Side-chain choices in a minibinder for a Saccharomycetales target

The target is a ribosomal protein/NADH dehydrogenase domain-containing protein from Saccharomycetales: MSTKLVLSKSLRELRFFFSQTGSESAAVKSFLNKEYKTIKDSNPHLPVLIRECSNISPALIMRFEKGVEVKKSLDKLTEEEISSVLTKAIN

The starting design is a 67-residue minibinder: GPPVLEEEKVKTKNYSMRLRAFPSKEKPGEFVRVVDYKLFPNLTPEELVTMTNIPLEFREDFLRKHQ

Predicted structure:
């Protein structure tokens, strides 16, 4: 069953970073696979970008209005903690 | 910009993808692979799973061309 995941109105872009095969990126990949549709349904104009690269730690860059960017490490976070990073993001 | 050995772009109704390969600075003869996606609103969960788990096969073909 879908839930809502309404994010800050000042948020302009999400960019997820993860490795293609590393176990350290499994939680962020699983989070996106489960929640991407909910994110877009709740925030239809919010661009979501992904960069896959070998040997990188998973991370999220949130771009807010006026070009402000906040980077959060997603390393060792659970899917629930990743959701919390998104919902607690304010600028 | 950075040197690029090969670049491939795919754009569909549901996502766009840019695959690039660069020579590795740390290991001569090897490549660094970077894939950038832009996800569009109508991307289905099945397509997202495919992108995050199956582009490896597509990327392997791309990178074999550069070996």
């Amino acid at each position: 069953m879908s839930t809502k995941l309404v994010l800050s109105k000042s948020l302009r872009e999400l960019r997820f970073f993860f490795s293609q095969t590393g176990s350290e990126s499994a939680a962020v990949k699983s989070f996106l696979n489960k929640e991407y549709k909910t994110i877009k349904d709740s925030n239809p104009h919010l661009p979501v970008l992904i960069r896959e690269c070998s040997n990188i730690s998973p991370a999220l860059i949130m771009r807010f209005e006026k070009g402000v960017e906040v980077k959060k490490s997603l390393d060792k976070l659970t899917e629930e903690e990743i959701s919390s990073v998104l919902t607690k993001a304010i600028n | 910009g950075p040197p690029v050995l090969e670049e491939e772009k795919v754009k569909t109704k549901n996502y766009s993808m840019r695959l690039r390969a660069f020579p590795s600075k740390e290991k001569p003869g090897e490549f660094v692979r970077v894939v950038d996606y832009k996800l569009f609103p109508n991307l289905t969960p099945e397509e997202l799973v495919t992108m995050t788990n199956i582009p490896l096969e597509f990327r392997e073909d791309f990178l074999r061309k550069h070996q």

The binder's third strand pairs with the target strand running from V48 to C53. The binder's following loop and helix lie against a helical target surface that includes K29, L32, N33, Y36 and K40. All structures and effects on binding here come from computation, with nothing measured. Each step mutates the incumbent, the best design so far, and is compared with it.

What does M51K do in the binder's helix?

Result: Predicted affinity falls sharply. M51 only grazes target E52, and the lysine variant has no reliable modelled placement. So slight a contact does not explain the loss.

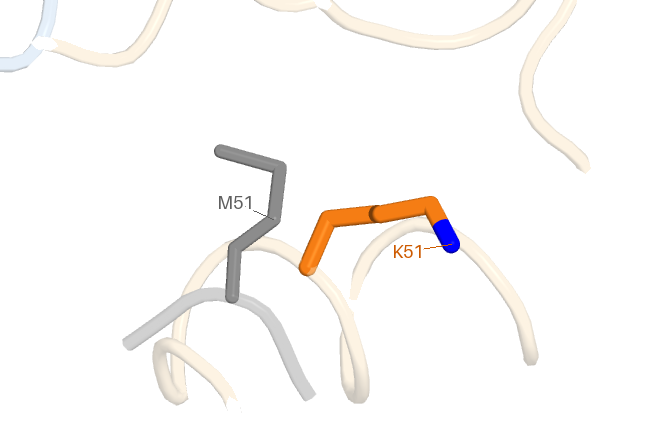
M51K is shown with the old side chain gray and the new one orange; target residues, blue in other close-ups, are too distant to draw. Here and below, any dashes link polar atoms that lie close in one sampled model; the text follows the consensus of the predictions, so the two can differ.

How does L39S fare in the binder's third strand?

Result: It is computed to be strongly unfavorable. L39 rests against target Y36, V48 and I50, and its backbone hydrogen-bonds to Y36 and V48. Serine yields no dependable complex, probably because it is too small and polar for this hydrophobic patch.

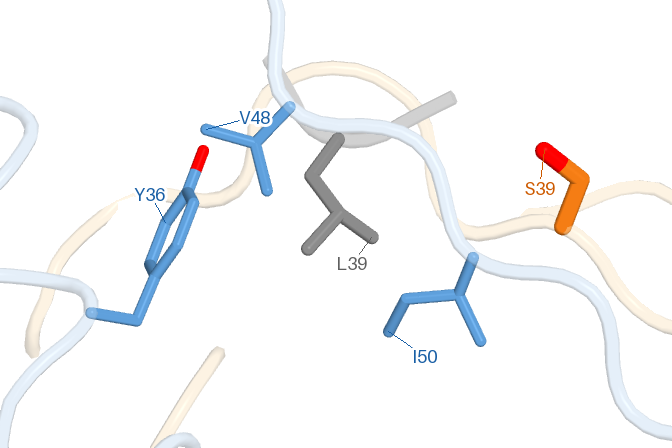
L39S, laid onto the earlier design's pose, appears with target Y36, V48 and I50.

What about L39I at the same position?

Result: This comes out far behind in the prediction, with no trustworthy binding arrangement. Isoleucine matches leucine in size and hydrophobicity but branches nearer the backbone, suggesting that shape also matters here.

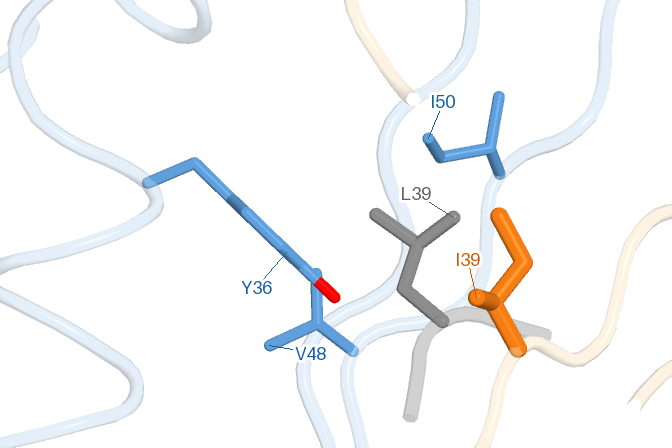
L39I is shown beside target Y36, V48 and I50.

What happens when R20K, in the binder's second strand, accompanies L39F?

Result: The pair is expected to hurt badly, and the binder's placement becomes uncertain. Lysine retains the positive charge that R20 holds near target R51. Phenylalanine may crowd the space leucine fills, though neither mutation is tested alone.

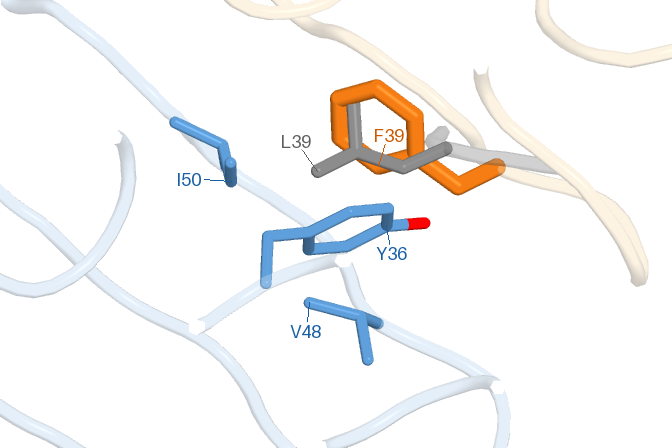
L39F is shown with target Y36, V48 and I50.

How does L43V affect the loop after the binder's third strand?

Result: Predicted affinity is essentially unchanged, and the incumbent stays. Both side chains touch target Y36, so a smaller hydrophobic residue seems sufficient. Elsewhere, hydrogen bonds to target Q20 appear while some packing against target L32, N33 and E52 disappears.

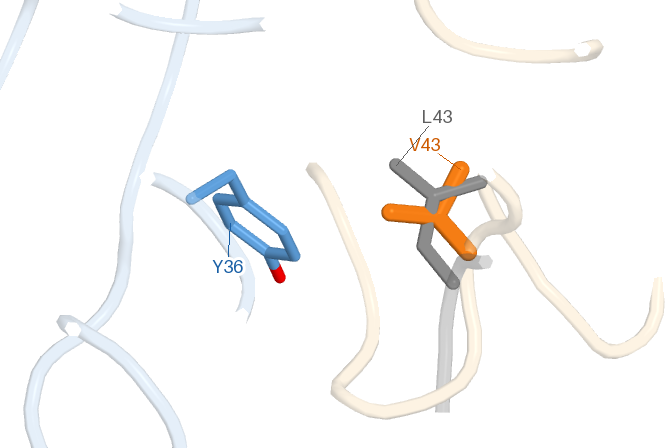
L43V sits next to target Y36.

What follows from L48D in the binder's helix?

Result: Predicted affinity falls steeply. L48 lies against target L32, N33 and Y36, whereas the aspartate variant cannot be placed with confidence. Burying a charge where leucine packs is probably costly.

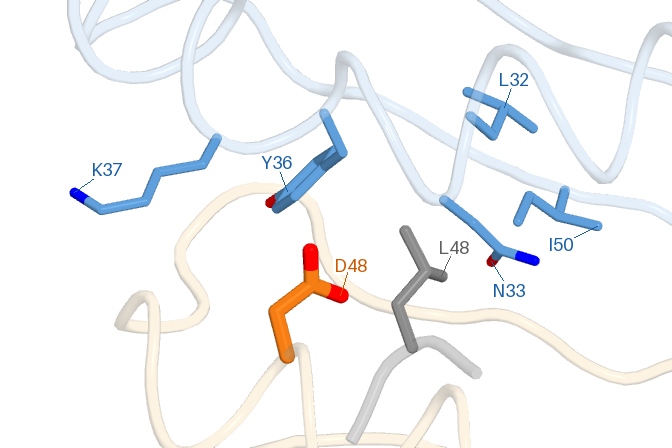
L48D, overlaid on the earlier design's pose, is shown with target L32, N33, Y36, K37 and I50.

How do K38I and L39M fare together in the binder's third strand?

Result: They are computed to be highly unfavorable, leaving no convincing complex. In the incumbent, K38 touches target L49 while L39 fills the neighboring hydrophobic patch. The loss fits a preference for leucine at binder position 39, but K38I could contribute.

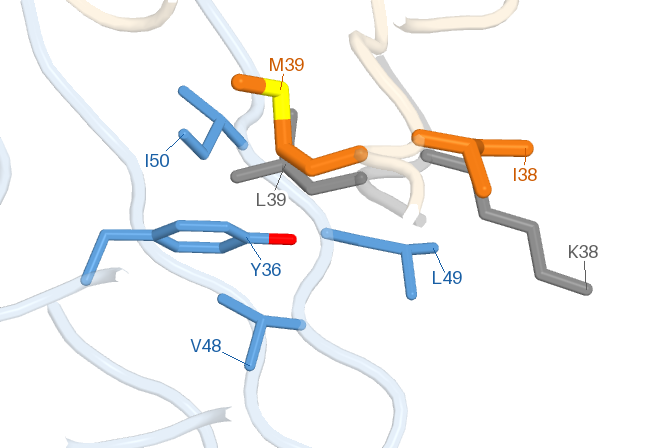
K38I and L39M appear with target Y36, V48, L49 and I50.

What do Y37M in the binder's third strand and F40G in the adjoining loop do?

Result: Predicted affinity rises greatly, and both mutations enter the incumbent. M37 keeps the backbone hydrogen bond with target I50 but lacks tyrosine's packing against target I50 and E52. G40, like F40, bonds to target Y36 through its backbone. Less bulk or a more flexible loop may let the strand settle better, but the contacts offer no clear explanation and the two effects cannot be separated.

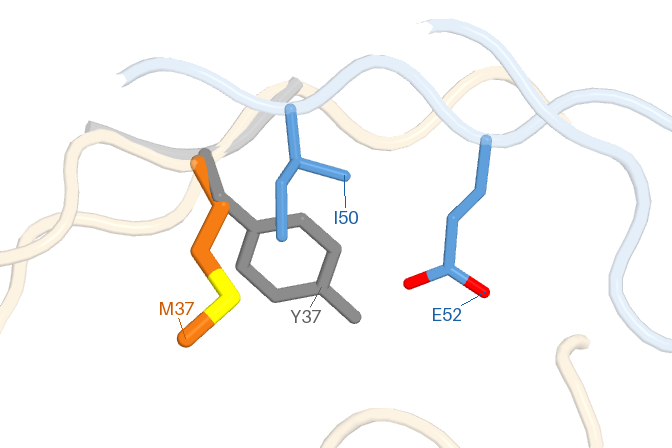
Y37M is shown beside target I50 and E52.

What is the effect of T52F in the binder's helix?

Result: It comes out behind in the prediction. The backbone of T52 now hydrogen-bonds to target Q20. F52 keeps that bond and adds packing against target F18, K29, L32, N33 and I50, while binder M37 also reaches I50. These added contacts do not explain the decline.

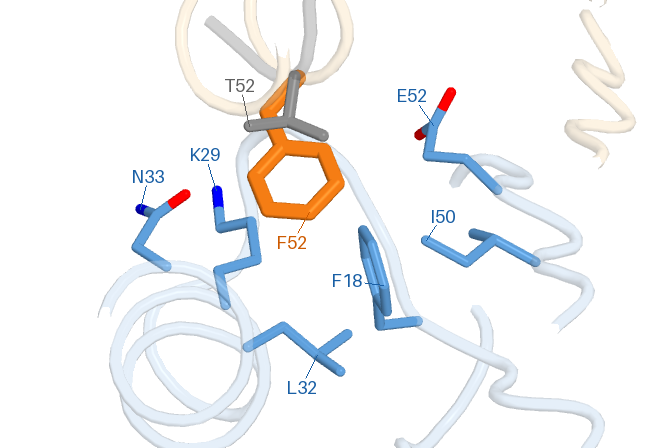
T52F appears among target F18, K29, L32, N33, I50 and E52.

How does the binder respond to D36N in its third strand plus P41Q in the loop?

Result: The combination is expected to hurt severely, and no reliable pose emerges. D36 forms a salt bridge with target R51, and the backbone of P41 hydrogen-bonds to target K37. Losing the charge, the proline's rigidity or both could be responsible.

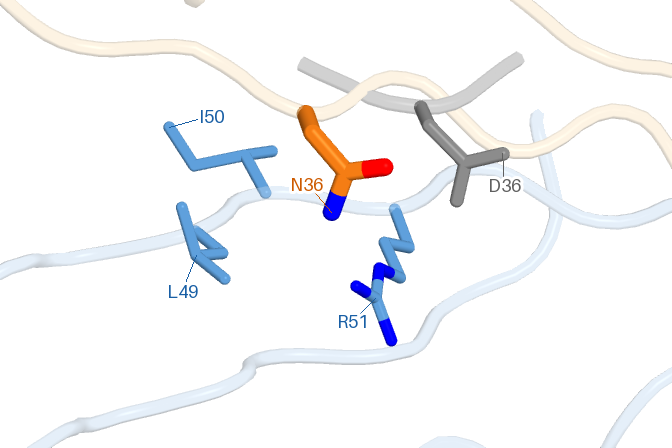
D36N is shown with target L49, I50 and R51.

And D36T on its own?

Result: The prediction is about level, so D36 stays. Threonine replaces the salt bridge with a hydrogen bond to target R51, and binder R20 no longer sits close to that like charge. A negative charge therefore seems dispensable here.

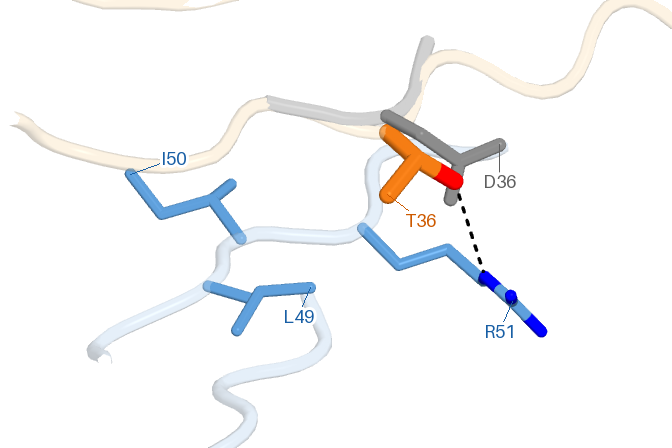
D36T is shown with target L49, I50 and R51.

What comes of K9I in the binder's first strand together with L43A in the loop?

Result: Predicted affinity falls a long way. Neither residue at binder position 9 has a lasting target contact. A43 still touches target Y36, but binder L56 loses its backbone hydrogen bond to target Q20.

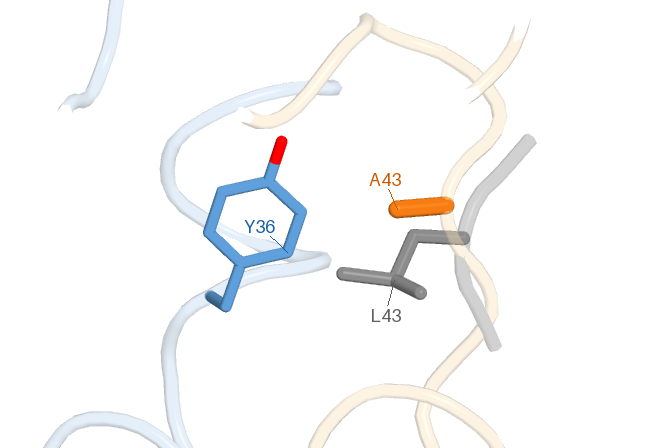
L43A appears beside target Y36.

What does L43A do alone?

Result: It too is computed to be strongly unfavorable, so K9I is not needed for the loss. Contact with target Y36 persists and binder M37 gains packing with target I50, but binder L39 loses its packing with target V48 and the L56 bond goes again. Since valine is tolerated, alanine probably has too little bulk to support this region.

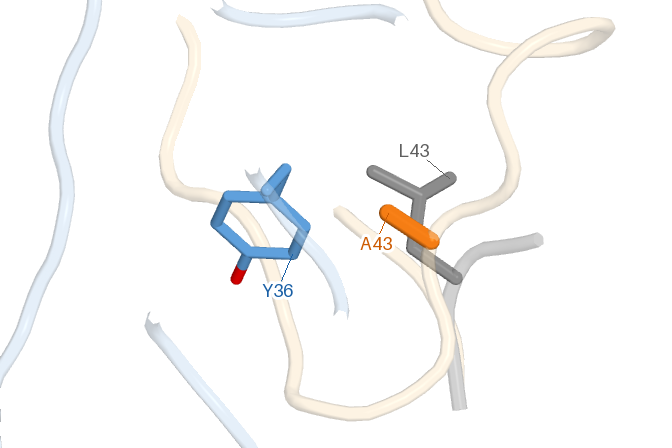
The single mutation L43A is shown with target Y36.

How does R33F fare in the binder's third strand?

Result: It comes out far ahead in the prediction and joins the incumbent. Both side chains merely brush target E52, C53 and S54. Elsewhere, binder M37 gains packing with target I50, and binder P45 and N53 gain hydrogen bonds to target N33 and Q20, respectively. Binder V49 loosens from N33, and binder I54 and L56 lose backbone bonds to Q20. The benefit may be indirect, as the local contacts do not account for it.

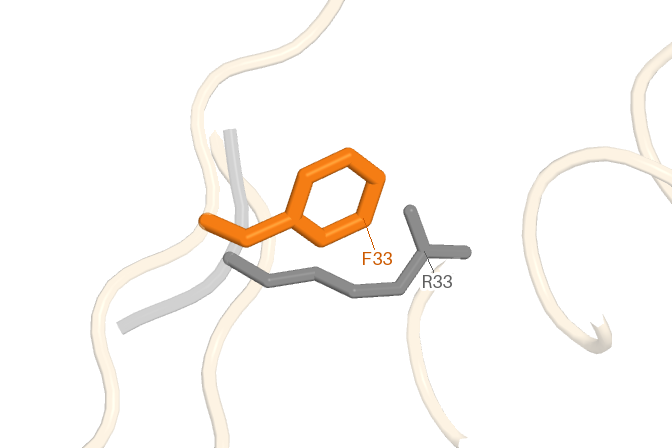
R33F is shown with no target residue near enough to draw.

What happens with L39F and G40Y, where the binder's strand meets the loop?

Result: Together they are expected to hurt greatly, leaving the binder without a dependable placement. Two rings may be too bulky where L39 nestles against target Y36, V48 and I50 and G40 bonds to Y36, though their separate shares are unknown.

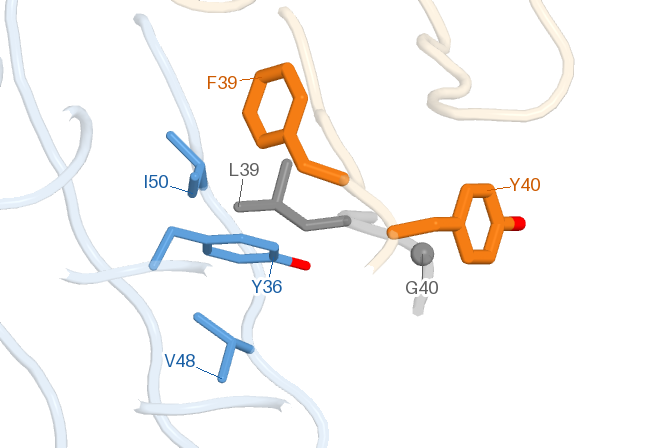
L39F and G40Y appear with target Y36, V48 and I50.

What do V49Q and T52F do together in the binder's helix?

Result: Predicted affinity rises, and both are carried forward. Q49 packs against target N33, which valine only skims. F52 keeps the backbone bond to target Q20 and adds contact with target F18, K29 and I50. Binder R59 replaces L56 against target T21, and binder N53 loses its bond to Q20. T52F alone is unfavorable in the earlier incumbent, so its value may depend on Q49, F33 or both.

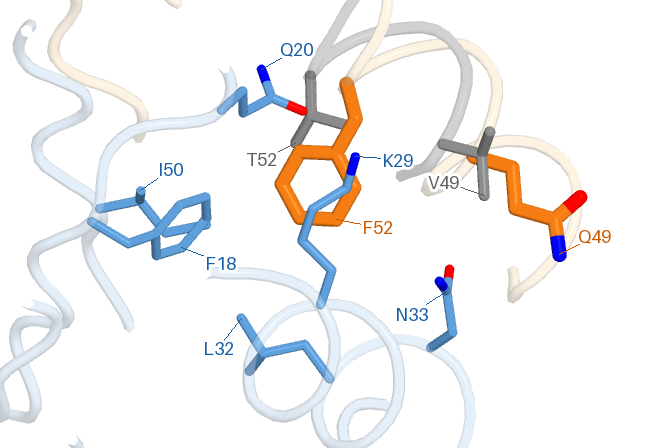
V49Q and T52F are shown with target F18, Q20, K29, L32, N33 and I50.

How does L48K fare in the same helix?

Result: It is computed to be very unfavorable. L48 packs against target N33 and Y36; lysine keeps the N33 contact and bonds to its backbone but leaves Y36. Although binder M37 gains contact with target F18, binder L39 loses its packing and backbone bond with target V48, and G40 loses its bond to Y36. As with aspartate, a charge seems ill suited here.

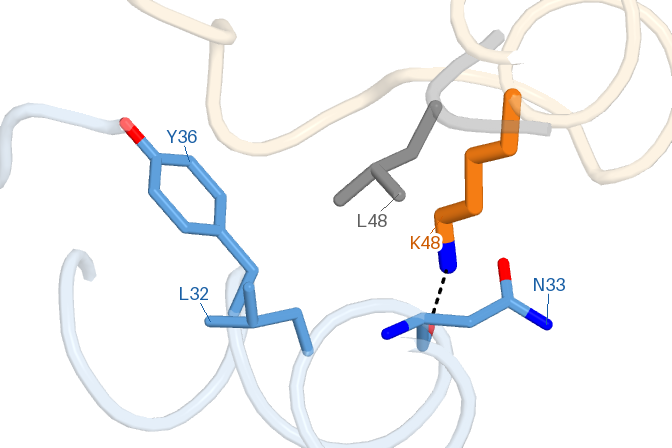
L48K appears beside target L32, N33 and Y36.

The best design overall, far ahead of the start in the prediction and with a confidently modelled interface, carries R33F, Y37M, F40G, V49Q and T52F: GPPVLEEEKVKTKNYSMRLRAFPSKEKPGEFVFVVDMKLGPNLTPEELQTMFNIPLEFREDFLRKHQ

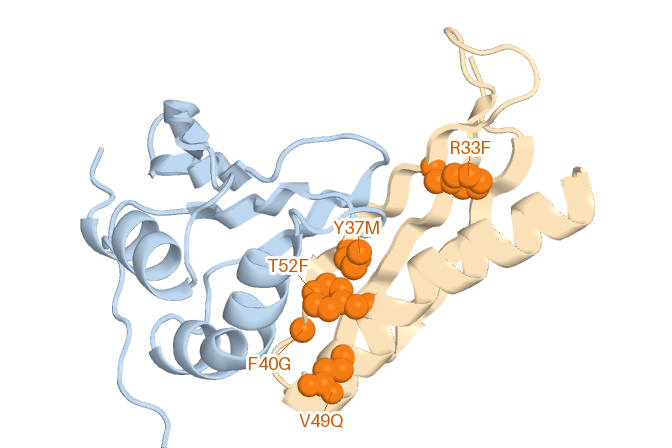
The final complex shows the target in pale blue and the binder in pale orange, with side chains that differ from the start as orange spheres.

The predictions favor a binder whose strand pairs through V35, M37 and L39 with the backbone of target E52, I50 and V48, supported by hydrophobic packing around target Y36. They favor leucine at binder positions 39 and 48, leucine or valine at 43, and aspartate or threonine at 36 to engage target R51. Binder F33 is favored despite little direct contact. Binder M37 with G40, and Q49 with F52, are favored as pairs, the latter reaching target N33 and the patch around target F18 and I50.

On the binder, the predictions disfavor either charge at 48, lysine at 51, alanine at 43, D36N combined with P41Q, and every tested variant that replaces L39.